Student: The target is a plasmid stabilization system protein from Hyphomicrobiales.

Target sequence: MKLVFDDQALADIENIFRWISQDNAAAAKAVVDRLLGSIELLISFPLIGRVGRESGTFEWVVPRLPYIVVYEIHQHADQVLITAVFHGAQDRSRDTEDSE

Starting minibinder: MSIFEEMVEFIDKLRERFGIKAGLGEERALEGLRELRNIVENNPKSAEILVEGFMVNYGLDEAPDDDELVRMARRILRKLRALQ

Computed backbone of the complex, before any changes:
């Protein structure tokens, strides 16, 4: 299979890089490299993620990073389409606000 | 048992527990196995990411320590970390 990035996913990754680069360019590169290396695993293991909240999507929490990758499996096109990357602190699991 | 074989078993059991179908067919499953072996042999850091990804995405990082999948994942991670 091959990876394809939607324009939104590319923008998300660029925003992550810019956000971290303001403090530490080497850290930003390391984070993006880990993020992209993790996403590449979806080529061989597209079912590693869970069924996403949007119909037809999957979501994959990138280990050791606060990011969730949203993707689609387009089997007819032999591709994994990355549609978004967002911060897991907004993981959409609860509407409850705790003392955390 | 090799790290590769342990990872195959871990993924198979995880798929059974969570109802993850091999909807991509056997040919894709065989390609995944070849790539899994390559990752374990040549890039154990990527293999760690894969196992950790399964743990986080399927709630195993918060499951009891005596859970079968948790025990398998932690054993695999220990072996992978020893390689680097």
């Amino acid at each position: 299979m091959k990876l394809v990035f939607d324009d939104q996913a590319l923008a998300d990754i660029e925003n992550i890089f810019r956000w971290i680069s303001q403090d530490n360019a080497a850290a930003a590169k390391a984070v993006v490299d880990r993020l992209l290396g993790s996403i590449e695993l979806l080529i061989s293991f597209p079912l590693i993620g869970r069924v996403g909240r949007e119909s037809g999507t999957f979501e994959w929490v990138v280990p050791r990073l606060p990011y969730i990758v949203v993707y689609e499996i387009h089997q007819h096109a032999d591709q994994v389409l990355i549609t978004a990357v967002f911060h897991g602190a907004q993981d959409r699991s609860r509407d409850t606000e705790d003392s955390e | 048992m090799s790290i590769f074989e342990e990872m195959v078993e871990f993924i198979d059991k995880l798929r059974e527990r969570f109802g993850i179908k091999a909807g991509l067919g056997e040919e894709r499953a065989l390609e995944g196995l070849r790539e899994l072996r390559n990752i374990v042999e040549n890039n154990p850091k990527s293999a760690e990411i894969l196992v950790e990804g399964f743990m986080v995405n399927y709630g195993l990082d918060e499951a009891p320590d005596d859970d079968e999948l948790v025990r398998m994942a932690r054993r695999i991670l220990r072996k992978l970390r020893a390689l680097q």

Every structure and binding effect discussed here is computed, not measured.

The binder's Ile49, in helix 3, touches target Leu41, Trp60 and Pro63. How does Ile49Val change affinity?

Tutor: The prediction is about the same, so the starting design remains the current lead. Valine keeps target Leu41 and Pro63 and trades Trp60 for Ser38, apparently an even exchange.

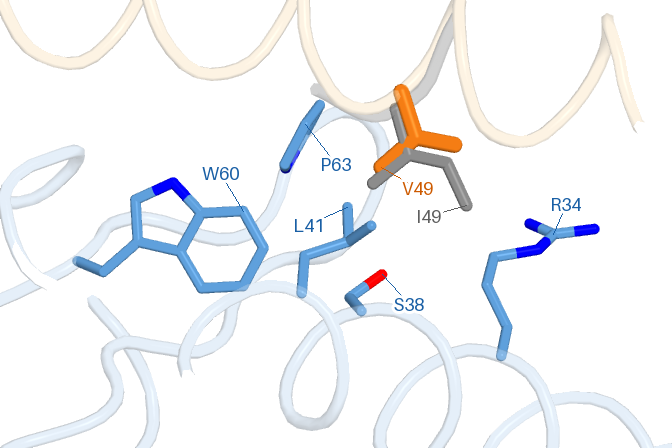
Ile49Val, with the old side chain gray, the new one orange, and target Arg34, Ser38, Leu41, Trp60 and Pro63 blue. These views use one predicted model apiece and draw its polar contacts as dashes; the discussion ignores those that don't recur across predictions.

Student: Binder Glu52, in helix 3, touches target Pro63 and forms a salt bridge with Arg64. How would Glu52Trp change engagement?

Tutor: It is predicted to weaken it. The mutant cannot be placed reliably, but losing the charge pair is a plausible cause.

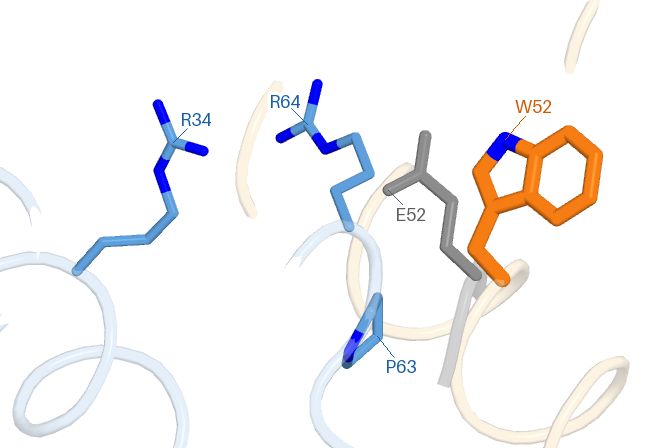
Glu52Trp beside target Arg34, Pro63 and Arg64.

Student: Binder Ser46, in helix 3, grazes target Leu41. Tell me whether Ser46Glu affects binding.

Tutor: It doesn't appear to in the model. Glutamate also just grazes that leucine, suggesting a peripheral position, although binder Ile49 loses its own contact there.

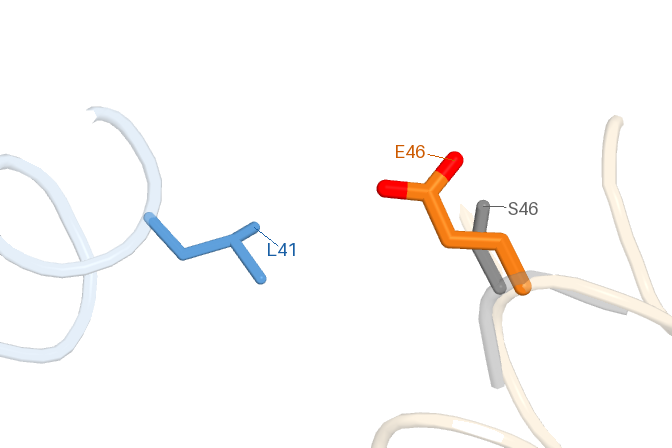
Ser46Glu near target Leu41, with the old binder laid onto the new pose.

Student: In helix 3, binder Gly53 skims target Ile48, Trp60 and Pro63. Binder Asn57 touches target Trp60 and Val61 and makes backbone-mediated hydrogen bonds with Arg50 and Val61. Is Gly53Ser/Asn57Gln likely to hurt?

Tutor: Yes, predicted binding is far worse, with no dependable bound structure. Serine may crowd a tight spot, or the longer glutamine may misplace its amide, but this mutant cannot separate the two.

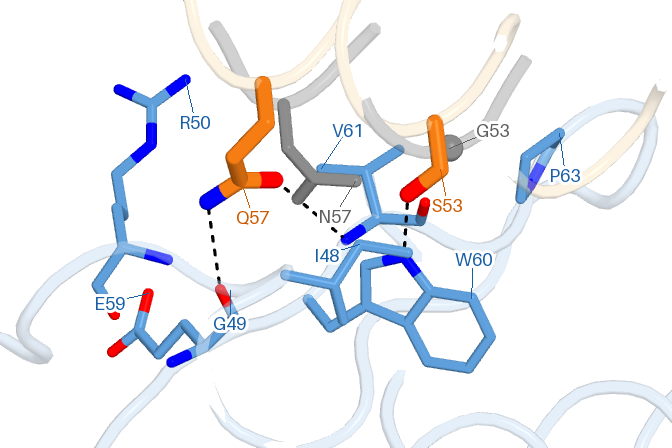
Gly53Ser/Asn57Gln among target Ile48, Arg50, Trp60, Val61 and Pro63.

Student: Binder Glu35, in helix 2, rests against target Ser44. How does Glu35Thr change affinity?

Tutor: Computed affinity stays about level. Threonine keeps the contact and adds a hydrogen bond to that serine, which may merely replace one to water.

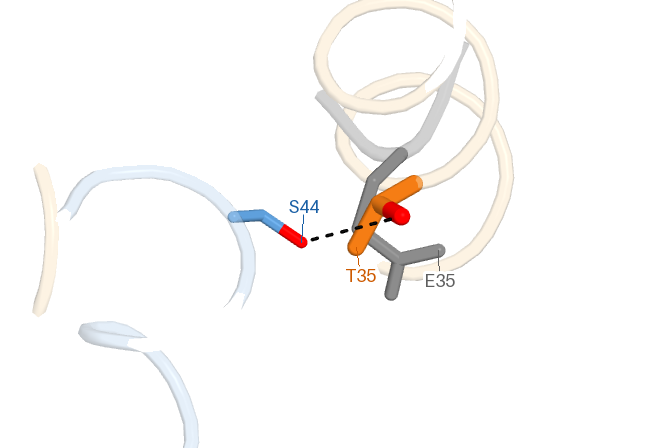
Glu35Thr beside target Ser44.

Student: Return to binder Asn57, hydrogen-bonded to target Arg50 and Val61. How would Asn57Leu change engagement?

Tutor: It is expected to weaken it greatly, and the bound arrangement is uncertain. Leucine is similar in size but lacks the amide, so side-chain hydrogen bonding probably matters here.

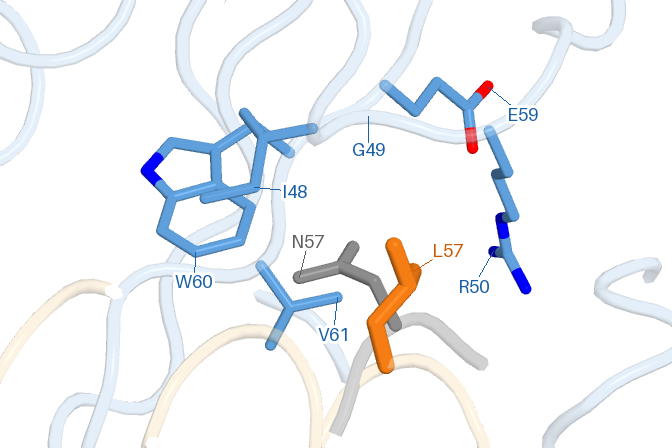
Asn57Leu among target Arg50, Glu59, Trp60 and Val61.

Student: Binder Ile49 still meets target Leu41, Trp60 and Pro63. Tell me whether Ile49Met affects binding.

Tutor: It seems to: predicted binding improves, and this becomes the current lead. Methionine keeps target Leu41 and Pro63, leaves Trp60, and reaches Arg34 and Ser38. Valine also meets that serine without benefit, so the longer reach probably counts. Elsewhere, binder Leu24 gains target Leu47, and binder Glu48 loses its salt bridge to target Arg64.

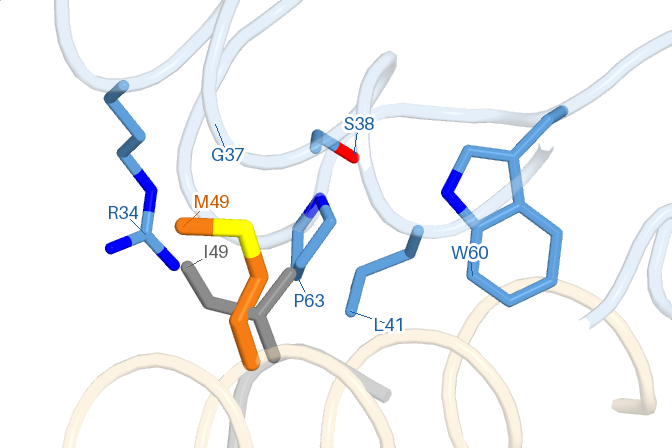
Ile49Met among target Arg34, Gly37, Ser38, Leu41, Trp60 and Pro63.

Student: Binder Phe54, in helix 3, lies against target Ile48. Is Phe54Lys likely to hurt the interaction?

Tutor: Yes, the predicted loss is large. Lysine still touches that isoleucine and hydrogen-bonds to its backbone, but binder Tyr58 loses its bond there. Binder Val56 and Asp61 gain contacts with target Arg92, yet the likely cost of a charge in nonpolar surroundings seems to dominate.

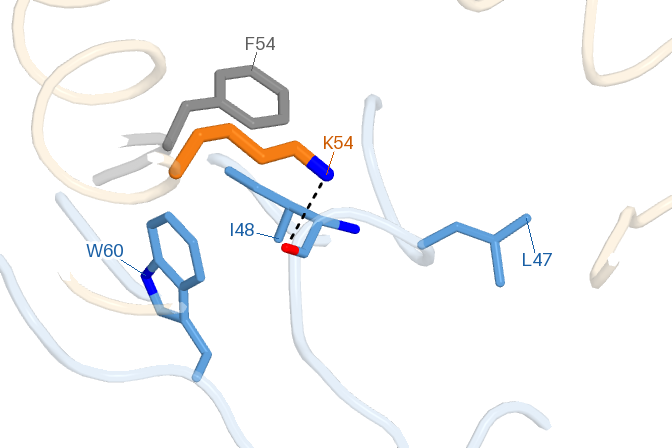
Phe54Lys near target Leu47, Ile48 and Trp60.

Student: Leu24, in a binder loop, touches target Met1, Pro46, Leu47 and Gln75, with a backbone hydrogen bond to the last. How does Leu24Val change affinity?

Tutor: It lowers the computed affinity. Valine only brushes target Leu47, and is probably too short to span this patch.

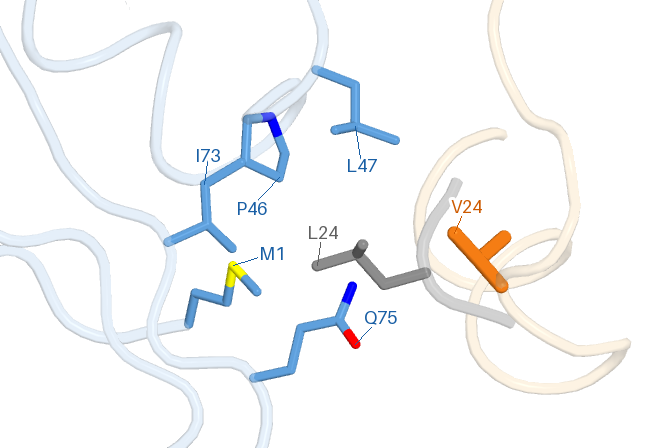
Leu24Val among target Met1, Pro46, Leu47, Ile73 and Gln75.

Student: Binder Leu50, in helix 3, sits against target Leu41 and Phe45. How would Leu50Val change engagement?

Tutor: Modelled engagement weakens sharply. Valine keeps both partners, so its own contacts don't explain this. The helix may shift: binder Glu52 loses a salt bridge to target Arg34 and binder Tyr58 its hydrogen bond to target Ile48, though binder Glu48 regains target Arg64.

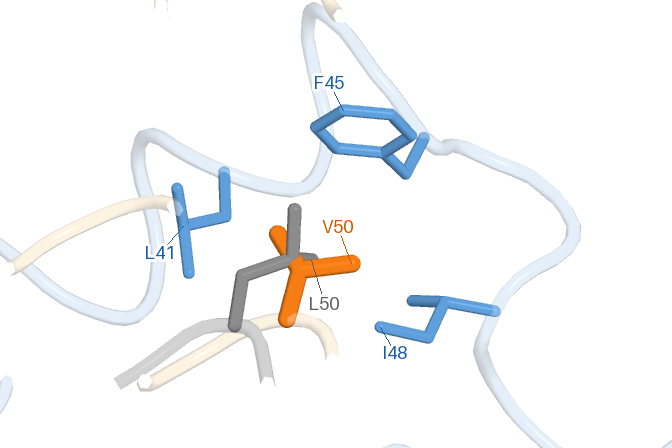
Leu50Val beside target Leu41, Phe45 and Ile48.

Student: In the current lead, binder Glu52 pairs with target Arg34 and Arg64 and touches Pro63. Tell me whether Glu52Asp affects binding.

Tutor: It seems to: predicted binding is far weaker. Aspartate keeps the proline contact but neither salt bridge. The charge is unchanged, so being one carbon shorter is the likely problem.

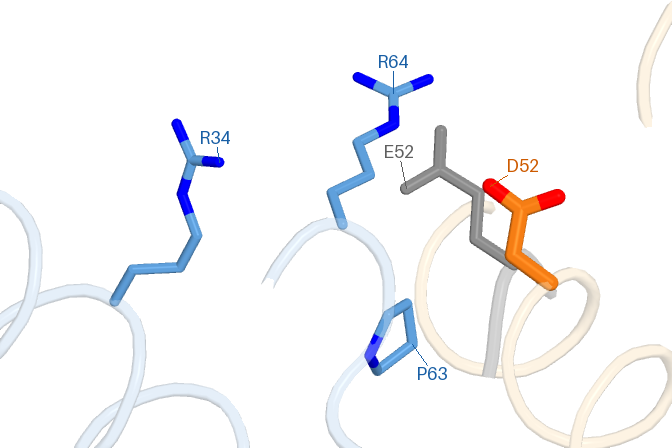
Glu52Asp beside target Arg34, Pro63 and Arg64.

Student: Binder Ile39, in helix 2, touches target Phe45. Is Ile39Met likely to hurt?

Tutor: No, it is predicted to help, and it joins Ile49Met in the current lead. Methionine meets the same residue, so the contacts offer no clear explanation. Its flexible chain may fit the ring better.

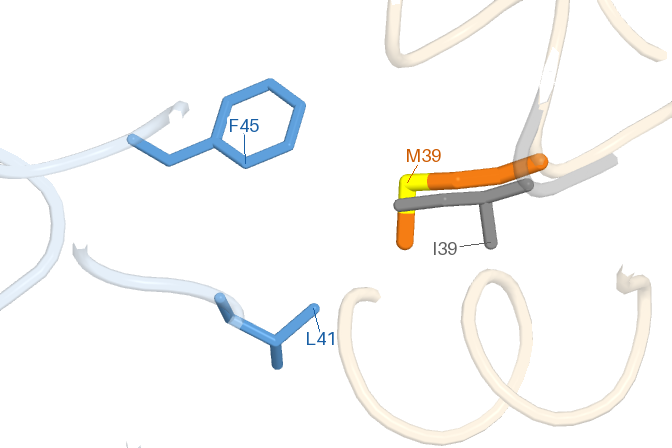
Ile39Met near target Leu41 and Phe45.

Student: Binder Ile11, in helix 1, has no lasting contact with the target. How does Ile11Met change affinity?

Tutor: It raises the predicted affinity and is carried forward. Methionine reaches target Phe45, plausibly covering more of the ring, although binder Arg81 now sits near the similarly charged target Arg64.

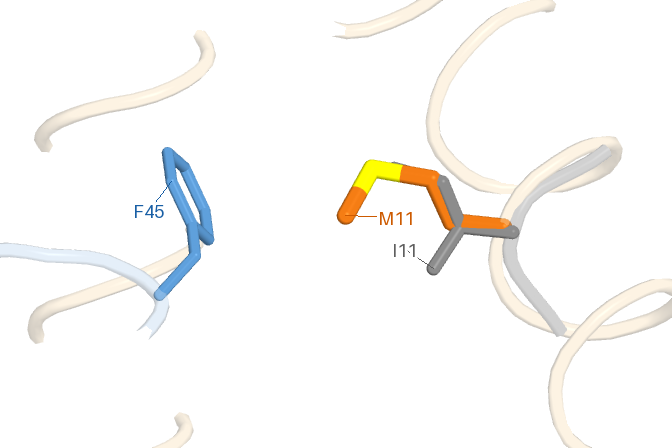
Ile11Met near target Phe45.

Student: Ile20, in a binder loop, lightly brushes target Leu47. How would Ile20Val change engagement?

Tutor: It weakens it in the model. Valine grazes target Ile48 instead, and binder Lys21 picks up target Leu47. Binder Met11 and Leu24 lose target Phe45 and Gln75 respectively, so isoleucine may help position its neighbours.

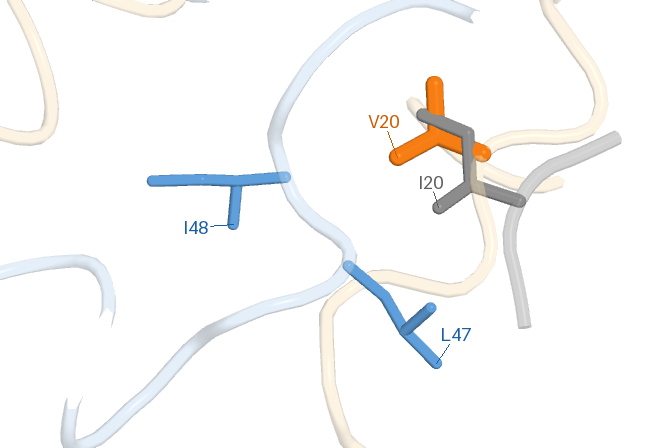
Ile20Val near target Leu47 and Ile48.

Student: Binder Glu52 still bridges target Arg34 and Arg64 beside Pro63. Tell me whether Glu52Lys affects binding.

Tutor: It seems to: computed binding drops steeply. Lysine loses those contacts and puts a positive charge near target Arg64, which probably repels it. Binder Met49 also loses target Arg34 and Gly37, and packing gained elsewhere doesn't compensate.

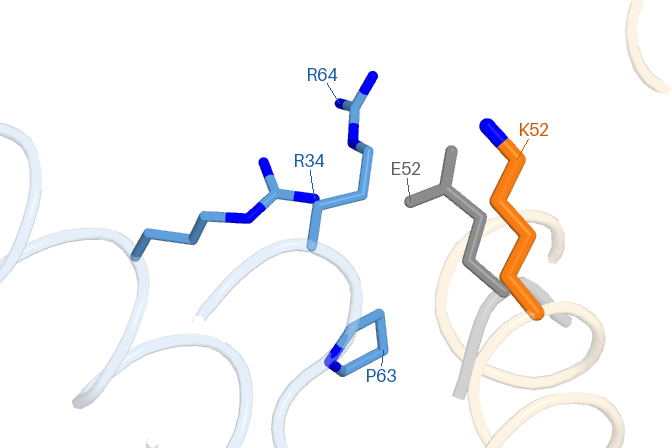
Glu52Lys beside target Arg34, Pro63 and Arg64.

Student: Binder Arg28, in helix 2, forms a salt bridge with target Asp78, and binder Phe54 touches target Ile48. Is Arg28Glu/Phe54Ile likely to hurt?

Tutor: No, it is expected to help, and both edits enter the current lead. Binder Glu28 has no persistent target partner, and binder Ile54 only skims target Trp60. Binder Leu24 gains target Ile73, while binder Met11 loses target Phe45. These contacts don't readily explain the gain, and neither edit can be credited alone.

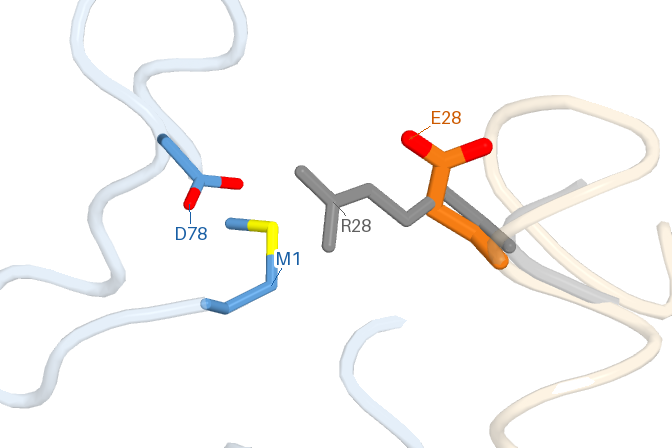
Arg28Glu with target Met1 and Asp78.

Student: Which design comes out best overall?

Tutor: The one carrying Ile11Met/Arg28Glu/Ile39Met/Ile49Met/Phe54Ile. It is predicted to bind far better than the start, with a confidently modelled interface.

Final sequence: MSIFEEMVEFMDKLRERFGIKAGLGEEEALEGLRELRNMVENNPKSAEMLVEGIMVNYGLDEAPDDDELVRMARRILRKLRALQ

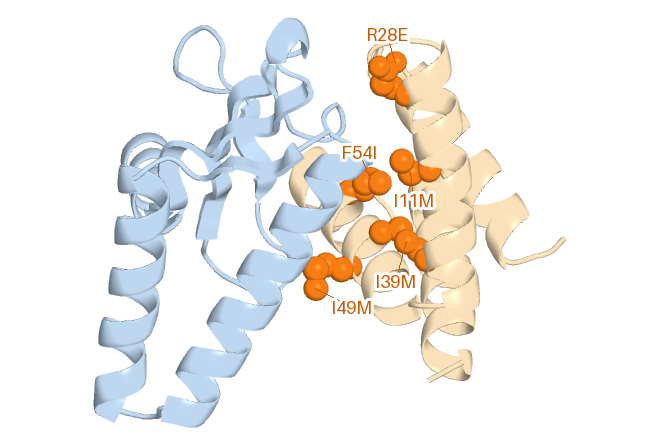
The final complex, with the target pale blue, the binder pale orange and the side chains that differ from the start as orange spheres.

Student: What does this target want from a binder?

Tutor: The predictions favor nonpolar side chains with enough reach. Binder Met39, Met49 and Leu50 cover the patch around target Leu41 and Phe45, while binder Ile20 and Leu24 meet target Leu47. Methionine is also favored at binder position 11, though its contact doesn't persist.

They also favor precisely placed polar groups on helix 3. Binder Glu52 has the charge and length to pair with target Arg34 and Arg64, and binder Asn57 hydrogen-bonds to the backbone of target Val61. Binder Tyr58 does the same with target Ile48, though no mutant tests it.

In the binder, the predictions argue against shortening positions 20, 24 or 50 to valine, replacing Glu52 or Asn57, and putting lysine at position 54, where the better designs keep a nonpolar side chain.